The target is a RidA family protein from Microbacterium. The site lies along a helix with several acidic side chains and a patch of small residues, and takes in a loop near the N-terminus. The binder is a nanobody, and both chains are numbered sequentially, without an antibody numbering scheme. All structures and outcomes here are computed, and none has been tested by experiment.

Target sequence: MDIDIIAPDHESPEEGSFSPAMRAGGWVFTSGQVGERTNGTVPESFPDEVELALDNLESVLAAAGSDLAHVMRIEVILADMSDFAAMNEVYRKRMSAPRPARYTHGSALAPGYRVEFVATAVVVD

Starting nanobody: DVQLQASGGGSVQAGGSLRLSCVASQNIDDFRIMGWYRQVPGSQRERVALITRLYTVYAGSVEGRFTISRDNAKNSIYLQMNNLKPEDSAVYYCRAKGDGEYWGQGTQVTVSS

Backbone model:
């Protein structure tokens, strides 16, 4: 089975601690995607952070030949579970029905992040 | 109300080059994903090239011959097509995705043997 490594244009696949996504056998596996801008900052409002995390997920899926509509399983990590309803409101707007199988839990995230998405998707093209 | 204006198609001999342009009616920083697709009559539209802030991806059949690029100052993306083959003949469409999904009008590329 051939394995394709998805990496940013300006980075060698061998130099990072992880690949943003891996693709094999029609399947795409993403790393955790957080609501970080290209300059490393995070939106002040939590809903905007969720939007940006989903934007970043969508971009890496597109690079791997998939999209949000072809996500089969999504894992959501919240720094604080009291944010579940606010996350879900943005999520339901961005993810079209039928939505993927979802697992959500609370856990410490790297400092500054409040949400992280991990997706398994199928290749579309 | 986003509009994409594609241009640059035409007829060339095999081995020739063309450059397609797609101009957006708004700042292209608003689009997370932009790209070029092509379609021959009776076939599904296929992805040719895709560009995001961090990633550039090509169909295997065009890799090494085509280059996608963006110019934010002109709200444009481009497709430089070198070493064209008759199999590259198609209508080419640009696509942008941000809050919505938008397609340009097609531009015809015809490559003669």
């Amino acid at each position: 089975m051939d394995i394709d490594i998805i990496a940013p244009d300006h980075e060698s696949p061998e130099e990072g601690s992880f690949s943003p996504a891996m693709r094999a056998g029609g399947w795409v596996f993403t790393s955790g995607q957080v609501g970080e801008r290209t300059n490393g900052t995070v939106p002040e409002s939590f809903p905007d952070e969720v939007e940006l995390a989903l934007d970043n997920l969508e971009s890496v899926l597109a690079a791997a030949g998939s999209d949000l509509a072809h996500v089969m399983r999504i894992e959501v990590i919240l720094a604080d579970m009291s944010d579940f309803a606010a996350m879900n409101e943005v999520y339901r707007k961005r993810m079209s029905a039928p939505r993927p199988a979802r697992y959500t839990h609370g856990s410490a995230l790297a400092p500054g992040y409040r949400v992280e998405f991990v997706a398994t998707a199928v290749v579309v093209d | 109300d986003v509009q994409l204006q594609a241009s640059g198609g035409g007829s060339v001999q095999a081995g020739g080059s063309l450059r397609l342009s797609c101009v957006a009616s708004q700042n292209i920083d608003d689009f997370r994903i932009m790209g070029w697709y092509r379609q021959v009559p009776g076939s599904q539209r296929e992805r040719v090239a895709l560009i995001t802030r961090l990633y550039t991806v090509y169909a295997g059949s065009v890799e090494g011959r085509f280059t996608i690029s963006r110019d934010n100052a002109k709200n444009s993306i481009y497709l430089q097509m070198n070493n064209l083959k008759p199999e590259d003949s198609a209508v080419y469409y640009c696509r942008a995705k941000g809050d919505g999904e938008y397609w340009g009008q097609g531009t015809q590329v015809t490559v003669s043997s």

At the start, the binder's CDR1 meets the target helix around D55 and E58, and CDR3 also reaches E58. CDR2 lies against the target's I6 to D9 and S59 to A63. Each mutant is compared with the parent sequence, meaning the best design so far, and every mutation is in the binder.

What does L50I do in CDR2? Predicted binding is weaker. The leucine rests against the target's A62, whereas the isoleucine mutant cannot be placed reliably on the target. The two side chains are equal in size, so branching next to the backbone may be the difficulty.

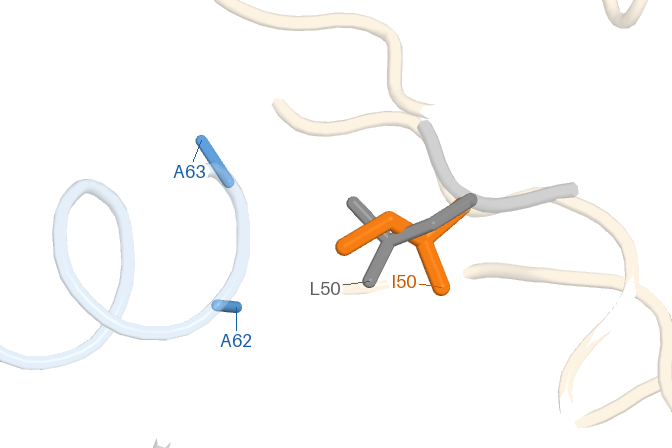
L50I beside target A62 and A63, with the old side chain gray, the new one orange and target residues blue. Here and below, any dashes link polar atoms that lie close in one sampled model; only those that persist from model to model count as bonds in the text.

How do L54Y and T56P fare together in CDR2? Computed binding goes down. Binder L54 makes a backbone-to-backbone hydrogen bond with target D9, and T56 bonds to D9 through both backbone and side chain. The mutant's placement is uncertain. Proline has neither a backbone NH nor a hydroxyl to offer, though the tyrosine could also be responsible.

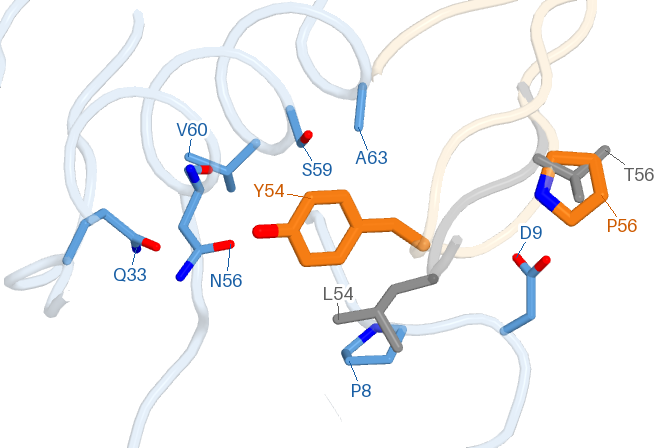
L54Y and T56P laid onto the parent's pose, near target P8, D9, S59 and A63.

What happens with T56S? The mutation is computed to be unfavorable. Serine keeps a hydroxyl that could in principle bond to target D9, yet no dependable binding mode emerges. Threonine's methyl group may help hold the hydroxyl and the loop in position.

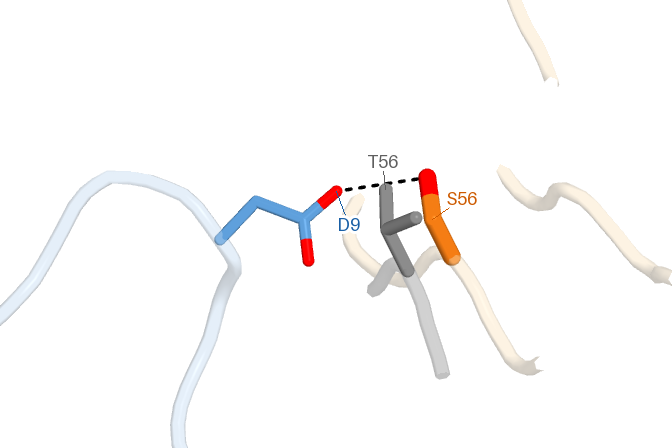
T56S next to target D9.

What is the effect of Y55R in CDR2? Predicted binding is weaker. The tyrosine lies among the target's I6, A7, P8, S59, V60 and A63, and with arginine the complex is poorly defined. A flexible, charged side chain is probably a poor substitute for a flat ring in this largely nonpolar pocket.

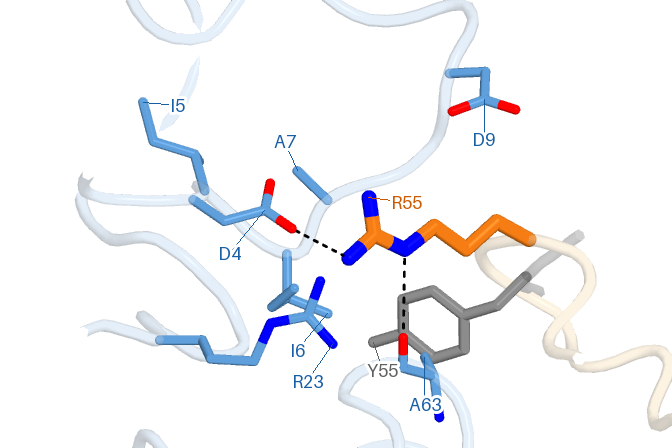
Y55R with target I6, A7, D9 and A63 among the residues drawn.

How does L54V compare? Computed binding goes up sharply, and this mutant becomes the parent sequence. Valine makes the same backbone hydrogen bond to target D9 as leucine, so the contacts do not explain the gain.

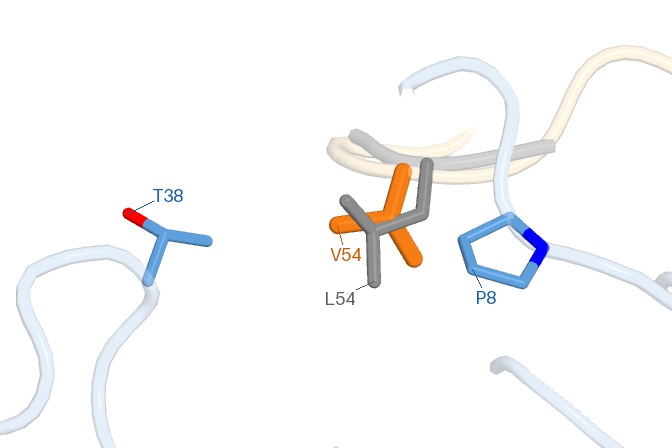
L54V near target P8 and T38.

What follows from R32K in CDR1 together with Y55Q? Predicted binding is much weaker, and the binder's position becomes unclear. In the parent, R32 forms salt bridges with target D55 and E58, while Y55 fills its pocket, now also touching target P20. Lysine keeps the charge but offers fewer hydrogen bonds, and glutamine gives up the ring. Their effects cannot be separated.

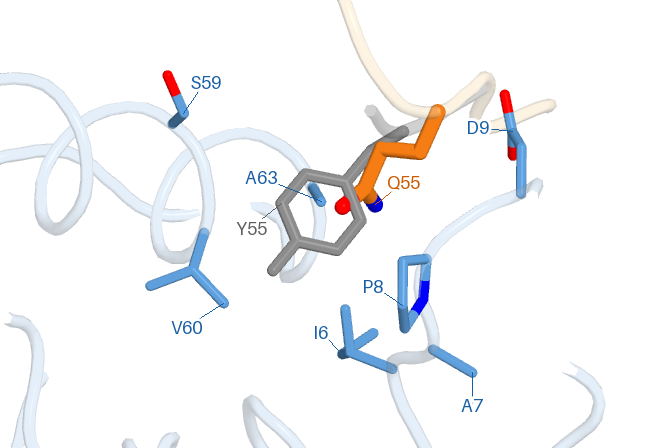
Y55Q laid onto the parent's pose, among target I6 to D9, S59, V60 and A63.

What does K97R do in CDR3? Computed binding goes down. Lysine and arginine both form a salt bridge with target E58, so the contacts leave the loss unexplained. Keeping a charge pair does not guarantee an equally good design.

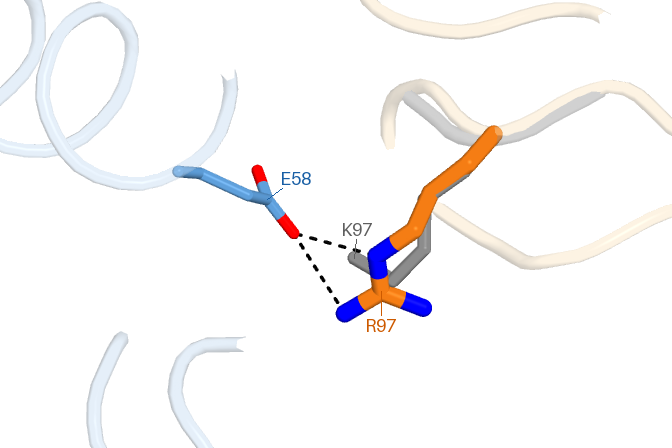
K97R beside target E58.

And what of K97R combined with V54I? The pair is computed to be strongly unfavorable. Binder I54 keeps the backbone bond to target D9 and adds contact with P8. The binder shifts: its R97 leaves target E58 for E51 and D55 and lies against the target's R94, another positive charge, while its R32 loses the bridge to E58. K97R is already unfavorable alone, but the further loss could come from isoleucine or from the combination.

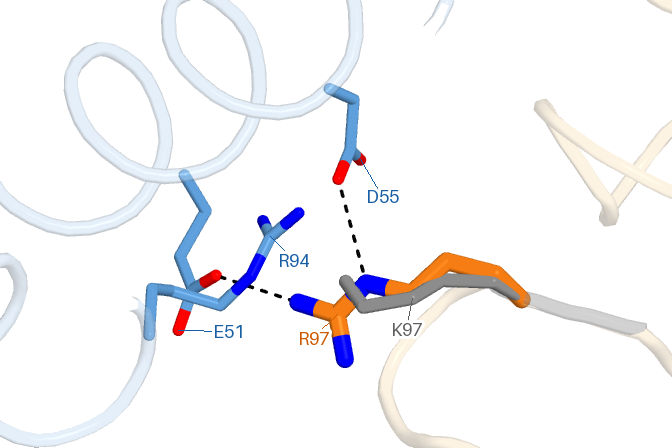
K97R near target E51, D55 and R94, with the old binder laid onto the new pose.

How does Y55V fare? Predicted binding is far weaker, with no trustworthy arrangement of the two proteins. Valine is nonpolar, but probably too short to span the pocket from target P8 to V60 as tyrosine does.

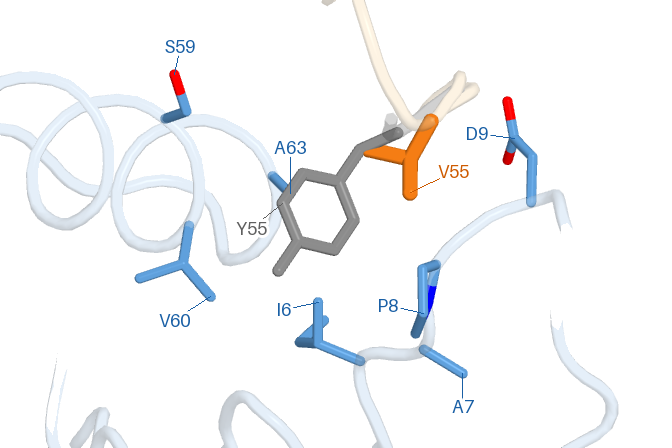
Y55V laid onto the parent's pose, facing target I6 to D9, S59, V60 and A63.

What happens when V57N in CDR2 accompanies K97T? Computed binding drops steeply, and the docking is uncertain. Binder V57 normally touches target A63, a small nonpolar surface that should suit asparagine less well. Threonine at 97 cannot form lysine's salt bridge with target E58. Either change could account for the drop.

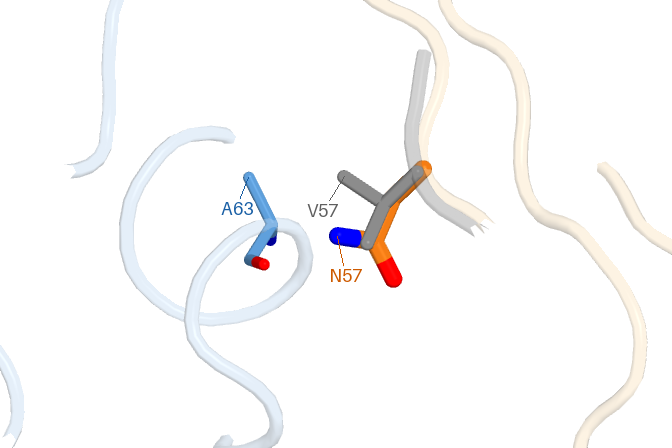
V57N laid onto the parent's pose, next to target A63.

What is the result of Y55I? It is computed to be highly unfavorable. Isoleucine offers more nonpolar surface than valine, yet the binder again finds no well-defined position. The pocket around target P8, V60 and A63 seems to need more than hydrophobicity, perhaps the reach and flat face of tyrosine.

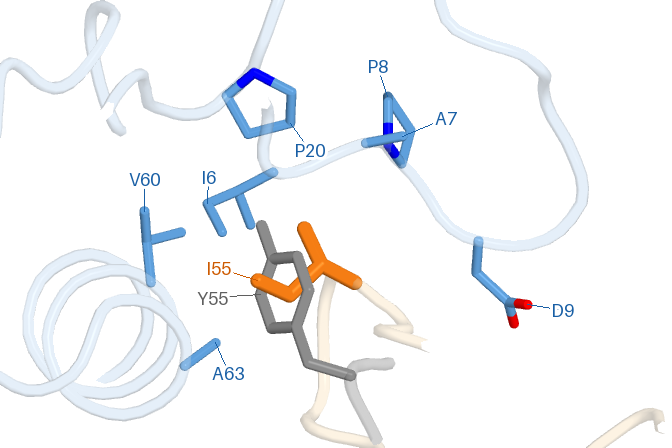
Y55I with target I6 to D9, P20, V60 and A63.

How do T52S in CDR2 and K97G act together? Predicted binding is much weaker, and the complex cannot be modelled with confidence. Binder T52 sits against target S59, and serine trims a methyl group from it. Glycine removes the salt bridge to target E58 and may loosen CDR3. Neither is tested alone.

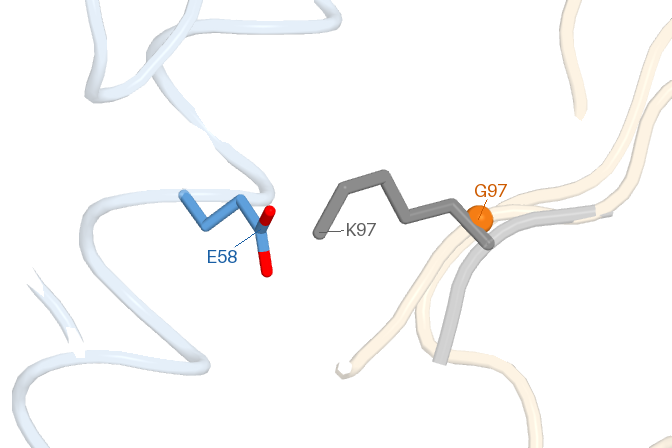
K97G laid onto the parent's pose, near target E58.

What does R53Y do in CDR2? Computed binding rises greatly, and the mutant becomes the parent sequence. Arginine only grazes target T38, whereas tyrosine settles against it, plausibly because a rigid ring offers a broader surface. The binder also shifts. Its R32 gains target L52, losing the bridge to E58 but moving away from the like charge of R94. Its I33 trades target A62 for D55, and its framework residue R47 now leans on A62. The same changes occur with V54I and K97R, so the shift alone is unlikely to explain the gain.

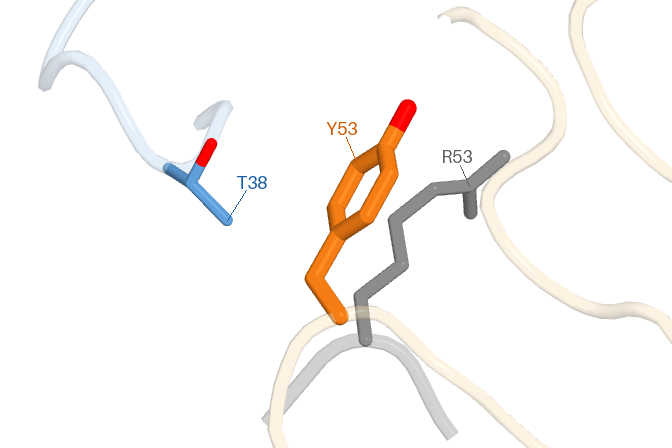
R53Y beside target T38.

How does Y55H compare? Predicted binding is far weaker. The parent's tyrosine contacts target A7, P8, S59, V60 and A63, while the histidine mutant has no reliable placement. Histidine is aromatic, but probably too small and polar to fill the same space.

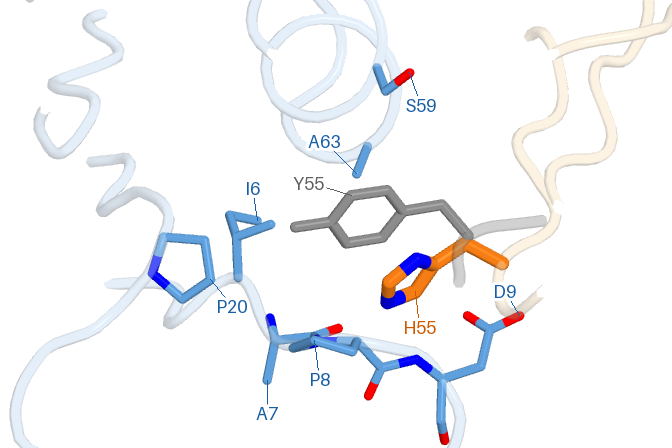
Y55H laid onto the parent's pose, near target I6 to D9, P20, S59 and A63.

What is the effect of T56A? Computed binding falls a long way, leaving the binding mode in doubt. Alanine lacks the hydroxyl that bonds to target D9. Since serine also fares poorly, both the hydroxyl and the branched shape of threonine may matter.

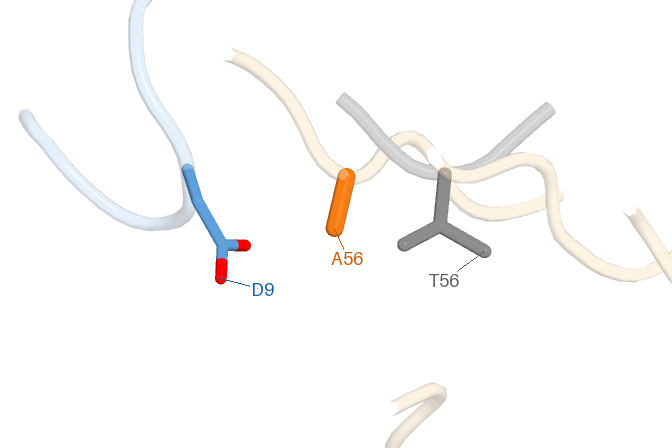
T56A next to target D9.

What comes of L50M together with V54R? Predicted binding is stronger, and both mutations pass into the parent sequence. Binder L50 by now only brushes target A62, and the longer, unbranched methionine makes fuller contact. Binder R54 keeps valine's contact with target P8 and backbone bond to D9, and adds a salt bridge to E11. Both changes look helpful, but neither can be credited on its own.

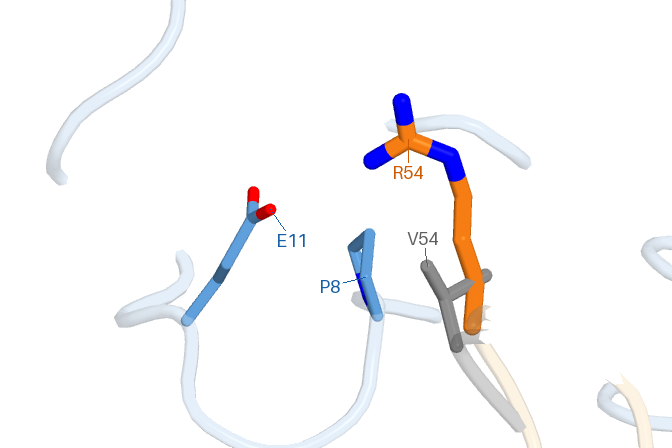
V54R with target P8 and E11.

What happens with Y53R? Restoring the arginine is computed to be strongly unfavorable. It still lies against target T38, so the loss is not a simple matter of a missing contact. Tyrosine is favored over arginine in both backgrounds, which suggests that the ring's shape or lack of charge matters.

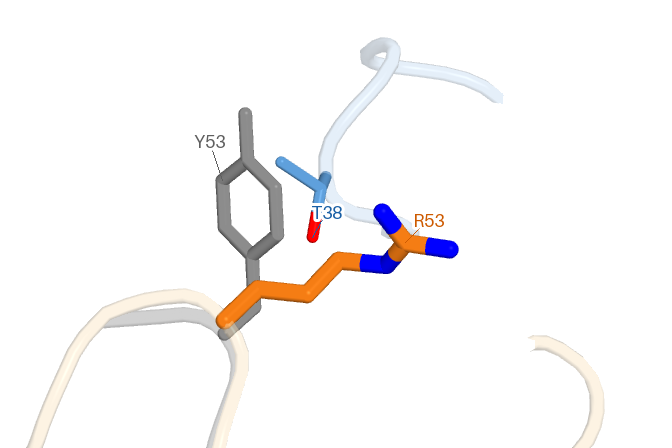
Y53R beside target T38.

The best design overall is the mutant that gains M50 and R54 while keeping Y53. It differs from the start by L50M, R53Y and L54R, all in CDR2. Its predicted binding is much stronger than that of the starting nanobody, and its interface is modelled with confidence.

Final sequence: DVQLQASGGGSVQAGGSLRLSCVASQNIDDFRIMGWYRQVPGSQRERVAMITYRYTVYAGSVEGRFTISRDNAKNSIYLQMNNLKPEDSAVYYCRAKGDGEYWGQGTQVTVSS

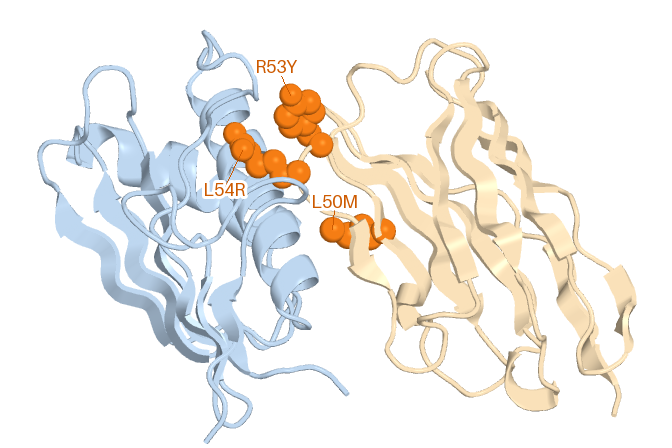
The final complex, with the target pale blue, the binder pale orange and the side chains that differ from the start shown as orange spheres.

For this target, the predictions favor a closely fitted CDR2. They call for tyrosine at binder position 55, in the pocket formed by target A7, P8, S59, V60 and A63, and threonine at 56, hydrogen bonding to target D9. Tyrosine at 53 is preferred against target T38. Position 54 holds a backbone bond to target D9 with several side chains. Valine there is favored over leucine, and arginine, which reaches target E11, does better still when paired with methionine at 50 against target A62. Binder T52 and V57 complete the contact with the helix, though neither is tested alone.

The favored design also meets the acidic helix with positive charges: binder R32 pairs with target D55, R95 with E58, and K97 with E51 and D55, although the last two binder residues sit near the target's positive R94. Lysine is preferred to arginine at 97. The predictions argue against smaller or charged replacements for binder Y55, trimming T56, isoleucine at 50 and arginine at 53. They also argue against assuming that a similar side chain is a safe one, since L50I, T56S and K97R each weaken computed binding.